Target, an alkaline-shock protein from unclassified Eubacteriales: MNKEEKVLGQVQIANEVIESIASIAAIEVDGVYGMAGNVTGDLMKLIGVKNLAQGVKVDVEERKVKLEVFVIVRFGYEIPKLASELQTKIKTEVETMSGLEVTTVNINIAGVFANGVK

Starting nanobody, numbered sequentially: EVQLVESGGGLVQPGGSLRLSCAASGFIIGDYDTSWVRQAPGKGLEWVSYIRRGSGNTNYADSVKGRFTISRDNSKNTLYLQMNSLRAEDTASYYCAREVDGNPLLAVWGQGTLVTVSS

A model of the two together, with the target as the first chain:
Amino acid sequence: MNKEEKVLGQVQIANEVIESIASIAAIEVDGVYGMAGNVTGDLMKLIGVKNLAQGVKVDVEERKVKLEVFVIVRFGYEIPKLASELQTKIKTEVETMSGLEVTTVNINIAGVFANGVK
Amino acid sequence: EVQLVESGGGLVQPGGSLRLSCAASGFIIGDYDTSWVRQAPGKGLEWVSYIRRGSGNTNYADSVKGRFTISRDNSKNTLYLQMNSLRAEDTASYYCAREVDGNPLLAVWGQGTLVTVSS
């Protein structure tokens, strides 16, 4: 399989695997409530992103990976510090498990979980 | 389109009062659960107060209970936070935030207004 061959399933499966690795890594970080998820409805409209499977958008080019990660965070965490921890954790896990180089991890805070404070 | 804009922050002495305002546009303020949230320098986001859509039931963080009052004026499409007996530890950027429909998720935020409580 490569980018010029007609192996459409393998390319799509590879992206879904990267999405899963990144998603699992993200929810292991303290302060993350969850991923923006299988987004339909009001949240997708507010964040302006469609088809955001598992809260991660993946771009793979020549064995280099760029990630856009959309998380829901809890109260009580310092956002810049949390974002840095997310970037490090996700890069490490994706590179270790996929063998690809991660060049970019952009962290997007999609919202803050409110139910735990009410 | 959907927007929240806070105002009313400033410098105030301990024991003083301020009223924060949050003007909503693109939606009806009374149709959504809304909150005040604050962030002190170098600290995490702290929920301050909540007002329930429709009924207007309120709740407060223990740290502000009895000193702060959240209210809503539907005719002006505006949320308020009356802050009395201010303390140095109330120094923070204050945000109003709206939940998304059907989810306890604060996803619409204003840009914040700075409150500094200092002698």

The structures and binding outcomes below are predictions, with no experimental measurement behind them.

## Mutant 1

Asp33Glu + Tyr50Thr + Glu99Gly + Leu105Asp ranked far worse than the starting design, the first baseline. Binder Asp33 and Glu99 had formed salt bridges with target Lys118, with Tyr50 packed alongside, while Leu105 in CDR3 lay against target Ile72 and Phe113. No reliable pose emerged. Disturbing the lysine's partners and putting charge on a hydrophobic patch were both plausible causes.

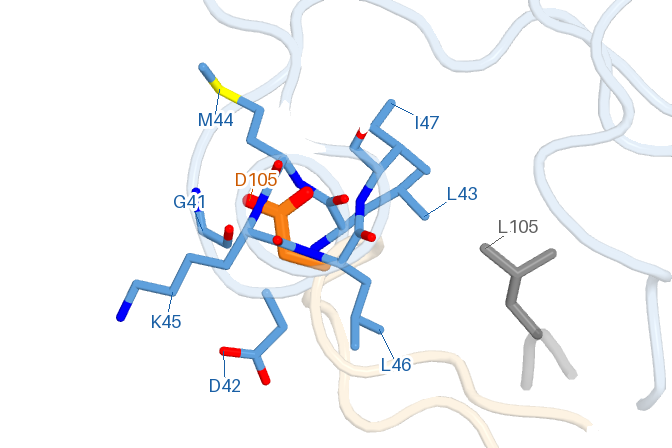
Leu105Asp, overlaid on the earlier pose near target Leu43 and Leu46, with the old side chain gray, the new orange and the target blue. These views use one predicted model apiece and draw its polar contacts as dashes; only those that persist from model to model count as bonds in the text.

## Mutant 2

Leu105Thr + Leu106Lys was strongly disfavored by the calculation. Binder Leu106 had covered target Phe75 and Ala114, its backbone hydrogen-bonded to Val112. Again the complex could not be modelled confidently, perhaps because two adjacent nonpolar anchors had become polar.

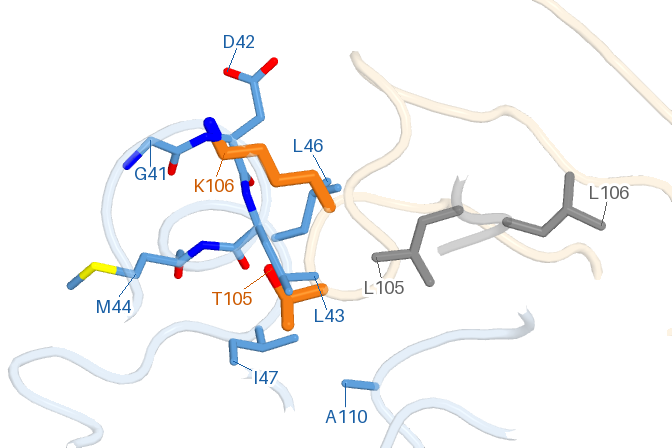
Leu105Thr + Leu106Lys, overlaid on the earlier pose near target Leu43, Leu46 and Ala110.

## Mutant 3

Leu105Val ranked better and became the baseline. Valine kept target Ile72 and exchanged Phe113 for Gly111, while binder Asn103 gained contact with target Val39. A compact, β-branched hydrophobic residue may have suited this position beside the target's strand.

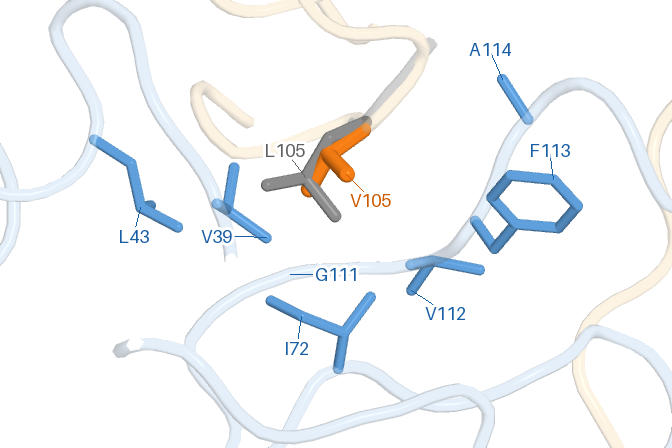
Leu105Val beside target Ile72, Gly111 and Phe113.

## Mutant 4

With Tyr50Phe + Glu99Trp, predicted affinity fell sharply. Both old residues had only grazed the target in this baseline. Now Phe50 met target Lys118, and Trp99 met Ala114, Val117 and Lys118, but binder Pro104 and Leu106 lost their packing on target Asn115 and Ala114, respectively. The indole may have crowded the loop, and it removed an acid near the lysine.

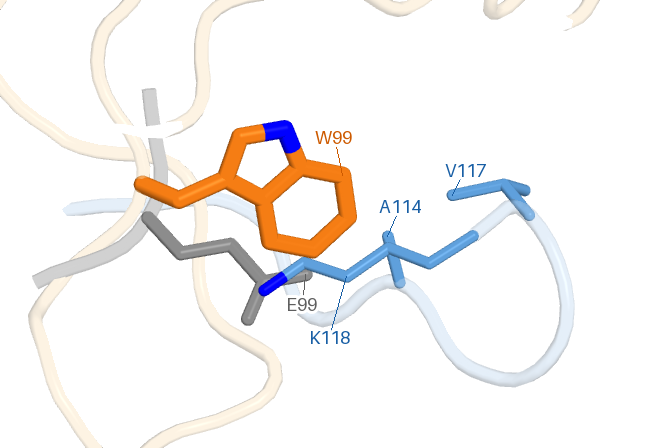
Glu99Trp beside target Ala114, Val117 and Lys118.

## Mutant 5

Arg98His + Asn103Tyr + Pro104Leu + Val105Ile was expected to hurt. His98 lost the arginine's salt bridge to target Asp42. Tyr103 spread across target Tyr33, Val39, Leu43 and Ile72, and Ile105 moved to Leu43. The backbone hydrogen bond at binder position 104 switched from target Ala114 to Val112, suggesting that CDR3 had slipped out of register.

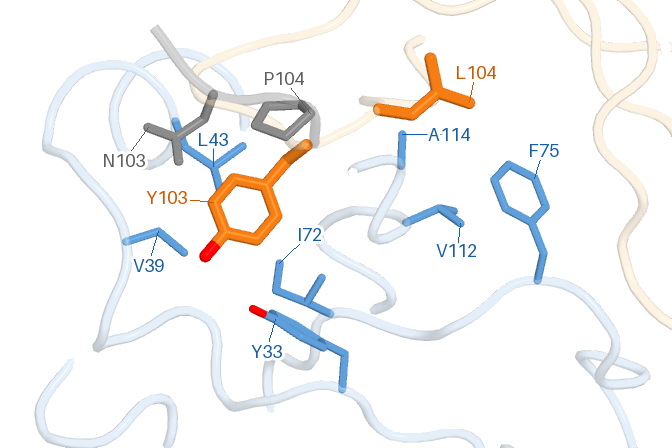
Pro104Leu + Asn103Tyr near target Tyr33, Phe75 and Val112, with the old binder overlaid on the new pose.

## Mutant 6

Tyr50Ser + Arg98Met + Pro104Val + Leu106Ile was predicted to be very damaging, and gave no dependable pose. It removed the charge that paired with target Asp42 and altered both CDR3 residues whose backbones bonded to target Val112 and Ala114. Their separate costs could not be resolved.

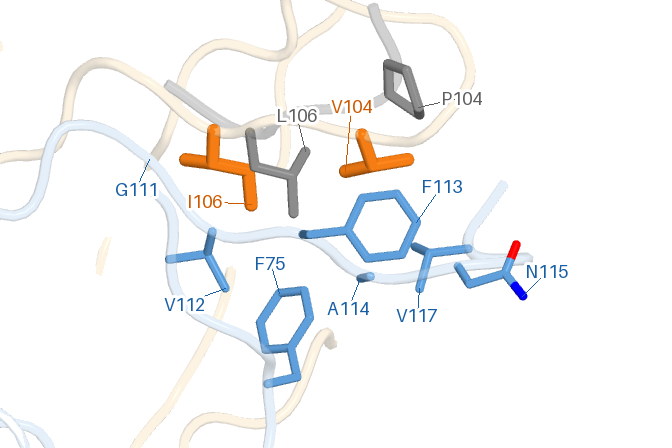
Leu106Ile + Pro104Val near target Phe75, Val112 and Ala114.

## Mutant 7

Val100Asp + Asp101Glu + Asn103Ala + Val105Ile ranked about level with the baseline, which was kept. Asp100 added hydrogen bonds to target Thr40 and the Leu43 backbone, but sat near the like charge of Asp42. Ala103 gave up target Val39, while Ile105 added Tyr33 and Phe113. Gains and losses may have cancelled.

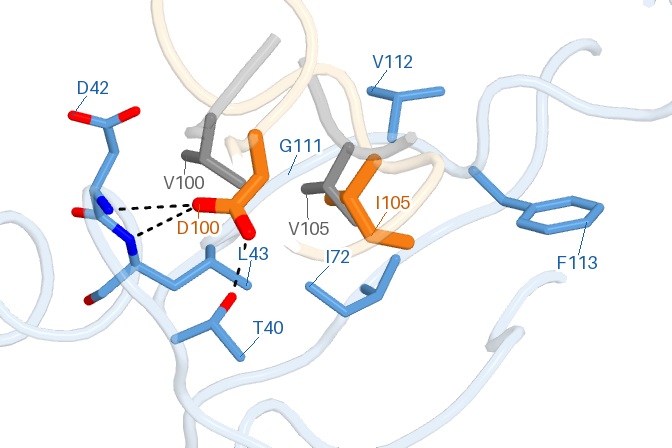
Val105Ile + Val100Asp near target Thr40, Asp42, Ile72 and Phe113.

## Mutant 8

The calculation disfavored Ile28Thr + Val100Ile + Pro104Glu + Val105Trp. Position 28 in CDR1 stayed off the interface, and Ile100 traded target Asp42 for Leu46. Glu104 kept the backbone bond but lost target Asn115. Trp105 reached target Tyr33, Val39 and Phe113 while leaving Gly111, and binder Asn103 lost its hold on Val39. The large ring may have displaced its neighbors.

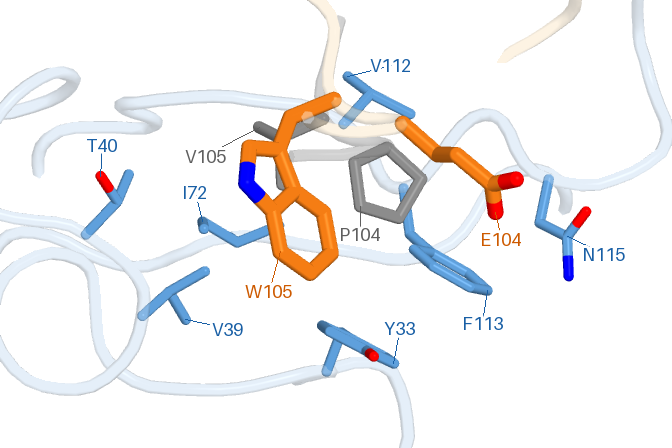
Val105Trp + Pro104Glu near target Tyr33, Val39, Ile72 and Phe113.

## Mutant 9

Predicted affinity rose with Val100Thr + Asn103Ser, which became the baseline. Thr100 stayed on target Leu43 but no longer pressed against Asp42. Ser103 replaced packing on target Val39 with hydrogen bonds to the side chain and backbone of Thr40, which the backbone of binder Gly102 also engaged. Small hydroxyl residues seemed to suit this polar loop, though neither mutation was tested alone.

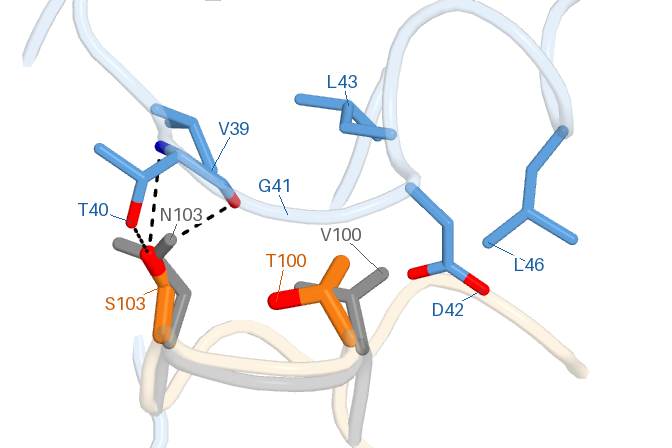
Val100Thr + Asn103Ser beside target Thr40, Asp42 and Leu43.

## Mutant 10

Pro104Asn + Val108Phe ranked worse. Asn104 retained target Ala114 and Asn115 but lost Phe113, and Phe108 simply took over valine's contact with Leu46. Binder Gly102 and Ser103 each lost a hydrogen bond to target Thr40, so the cost may have arisen elsewhere in the loop.

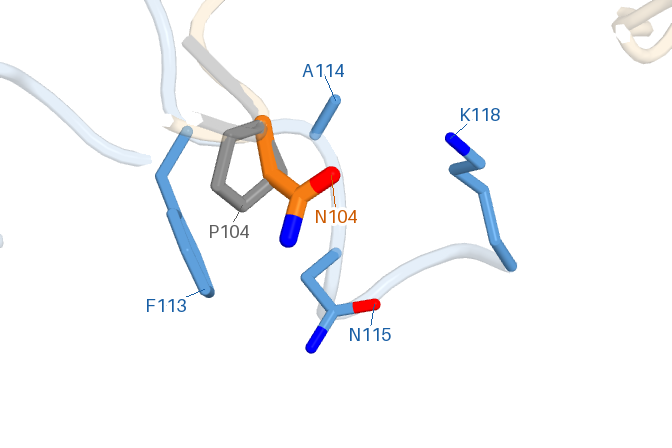
Pro104Asn beside target Phe113, Ala114 and Asn115.

## Mutant 11

Asp101Ala + Pro104Tyr was predicted to be damaging. Ala101 lacked the backbone hydrogen bond that Asp101 had made to target Asp42, and Tyr104 kept Phe113 but lost Asn115. The same two bonds to target Thr40 disappeared. Removing an acid near another acid looked sensible electrostatically, but Asp101 may have helped shape the turn.

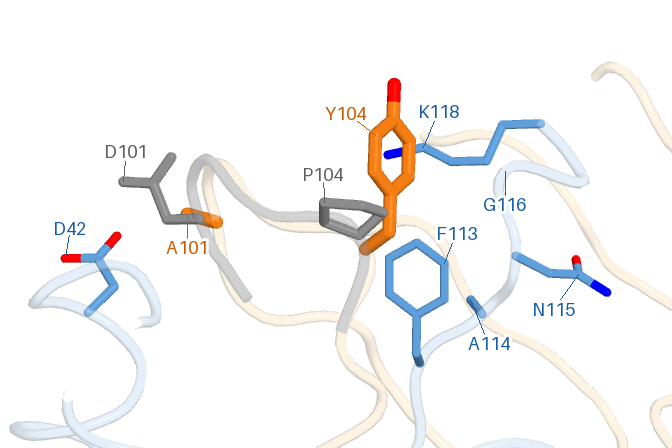
Pro104Tyr + Asp101Ala near target Asp42, Phe113 and Asn115.

## Mutant 12

Thr100Pro + Asp101Gly + Ser103Ala + Ala107Ser ranked much worse. Ser107 picked up target Leu43, but Pro100 let go of it. The hydrogen bonds to target Thr40 and Asp42 vanished, as did the salt bridge from binder Arg98. Proline and glycine probably reshaped the turn, while alanine had no hydroxyl to offer.

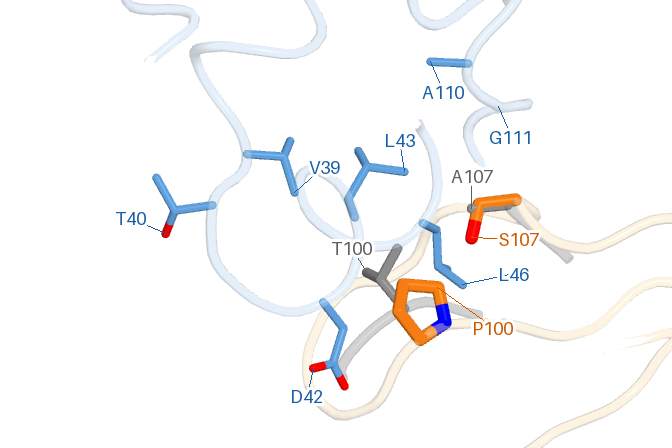
Ala107Ser + Thr100Pro near target Asp42, Leu43 and Leu46.

## Mutant 13

Val105Tyr lowered predicted affinity. Tyrosine gained target Tyr33, Leu43 and Phe113 but left Val39 and Gly111, and binder Gly102 and Ser103 lost their hydrogen bonds to Thr40. As a single mutation, it supported the inference that an aromatic ring here disturbed the surrounding loop.

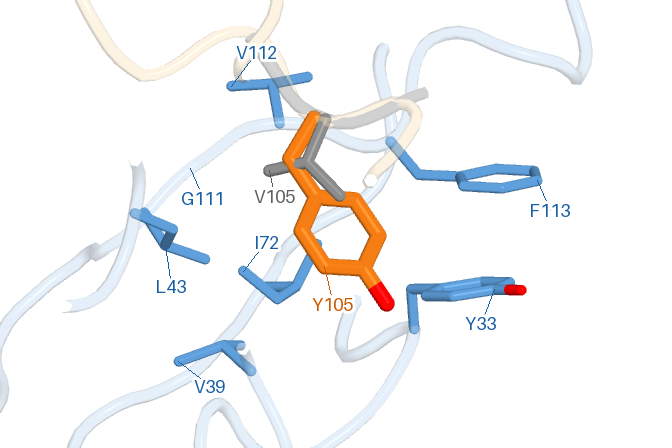
Val105Tyr among target Tyr33, Leu43, Ile72 and Phe113.

## Mutant 14

Val105Ile was predicted to be tolerated, with no clear gain, so the baseline stood. Isoleucine held target Ile72 and Gly111, exchanging Val39 for Tyr33 and Phe113. The site apparently had room for one more carbon on a β-branched side chain.

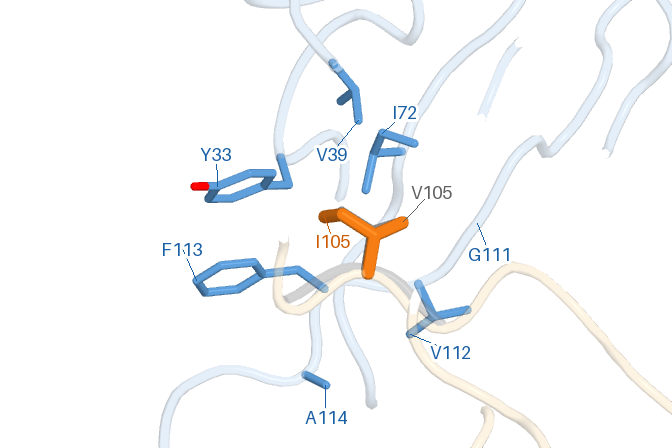
Val105Ile among target Tyr33, Ile72, Gly111 and Phe113.

## Mutant 15

Gly102Asp left the ranking essentially unchanged and was not retained. Aspartate hydrogen-bonded to target Thr40 in place of the glycine backbone, while binder Ser103 lost its bonds to that threonine. One partner seemed merely to have replaced another.

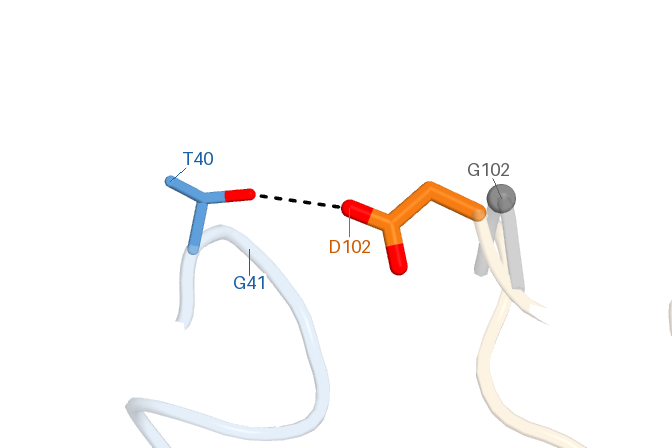
Gly102Asp beside target Thr40 and Gly41.

## Mutant 16

Ile29Leu + Gly102Asp + Pro104Gln + Val105Ile was favored by the calculation and became the baseline. Position 29 in CDR1 made no lasting contact. Asp102 bonded to target Thr40 and the Gly41 backbone, as Ser103 released Thr40. Gln104 preserved the backbone bond to target Ala114 and added a hydrogen bond to Asn115, while Ile105 covered Phe113, which proline had previously contacted.

Gly102Asp and Val105Ile had each been neutral alone, so the gain presumably came from the other mutations or from the combination.

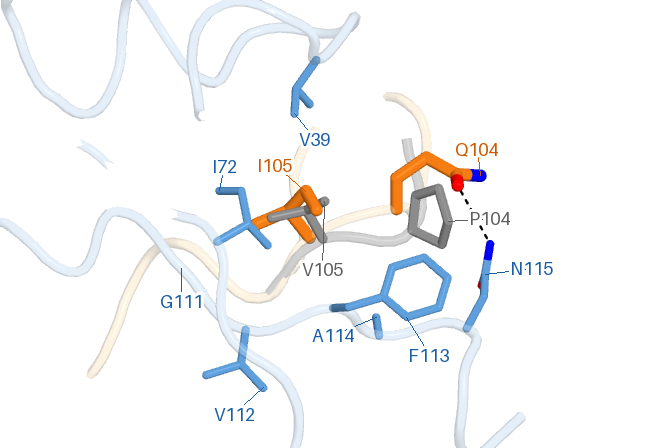
Val105Ile + Pro104Gln near target Ile72, Phe113, Ala114 and Asn115.

## Mutant 17

Tyr32Lys + Asp101Asn + Ser103Glu + Ala107His was expected to hurt considerably. Lys32 in CDR1 found no partner, and Asn101 lost the hydrogen bonds to target Asp42. Glu103 bonded to target Thr40, and His107 pressed on Leu43 and Leu46, which alanine had only brushed. Binder Arg98 lost its salt bridge and Thr100 its packing, suggesting that histidine had wedged them away from the target.

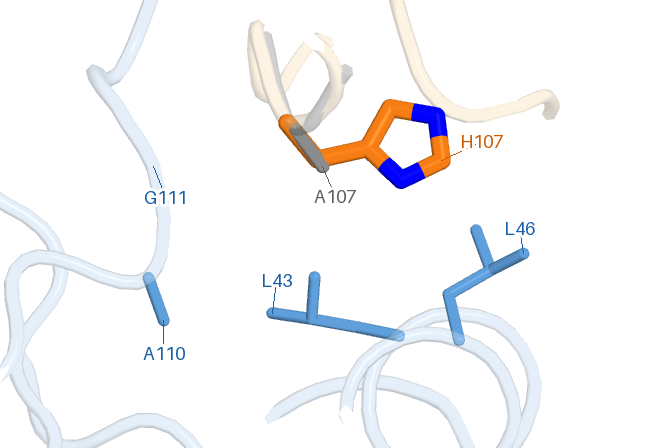
Ala107His beside target Leu43 and Leu46.

## Mutant 18

Predicted affinity dropped steeply with Ile28Thr + Ser55Gly + Thr100Val + Ala107Leu. The CDR1 and CDR2 positions remained away from the target. Leu107 reached target Leu43 and Ile47, while Val100 largely lost Leu43, and binder Arg98 parted from Asp42 and Leu46. Valine at 100 had served in earlier baselines, making bulk at 107 the likelier cause.

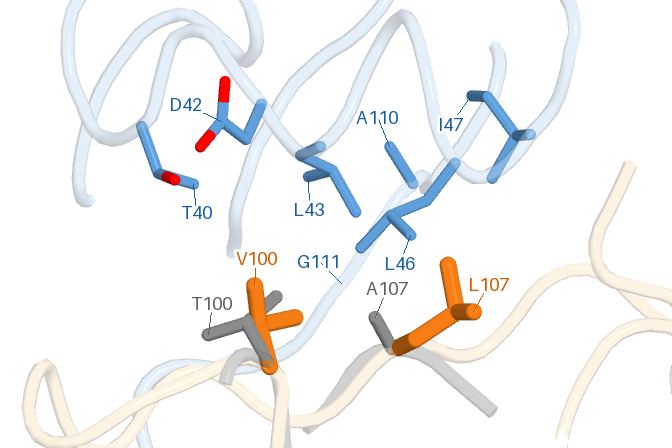
Ala107Leu + Thr100Val near target Asp42, Leu43 and Ile47.

## What the predictions favor

Mutant 16 was the best design, ranking far better than the start with a confidently modelled interface. It carried Ile29Leu + Val100Thr + Gly102Asp + Asn103Ser + Pro104Gln + Leu105Ile.

Final sequence: EVQLVESGGGLVQPGGSLRLSCAASGFILGDYDTSWVRQAPGKGLEWVSYIRRGSGNTNYADSVKGRFTISRDNSKNTLYLQMNSLRAEDTASYYCARETDDSQILAVWGQGTLVTVSS

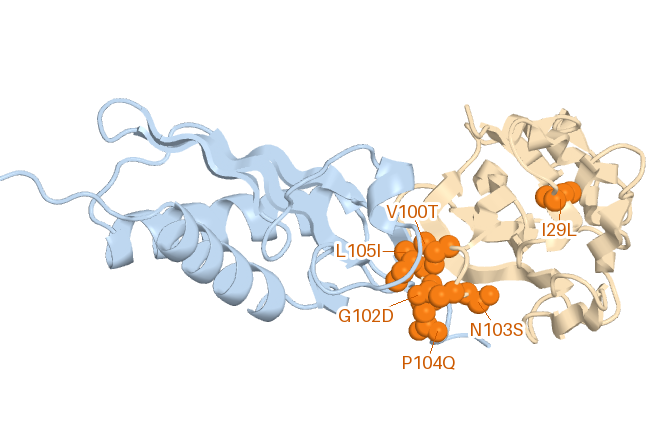
The final complex, with the target pale blue, the binder pale orange and the mutated side chains as orange spheres.

The predictions favored a hydrophobic center, with valine or isoleucine at binder position 105 against target Ile72 and Gly111. Binder Leu106 and framework Val37, Leu45 and Trp47 covered target Phe75, and backbone hydrogen bonds tied positions 104 and 106 to target Ala114 and Val112.

Around this center, the favored design paired binder Arg98 with target Asp42, and binder Asp33 and Glu99 with target Lys118. Thr100 rested on target Leu43, Asp101 and Asp102 bonded to the target's Thr40–Asp42 loop, and Gln104 bonded to Asn115.

An aromatic ring at 105 was disfavored. So were combinations that put charge at 105 or 106, enlarged Ala107, or replaced Arg98 or Glu99, although those mutations were never isolated. Extra packing from a larger side chain was repeatedly a poor trade when neighboring hydrogen bonds or salt bridges were lost.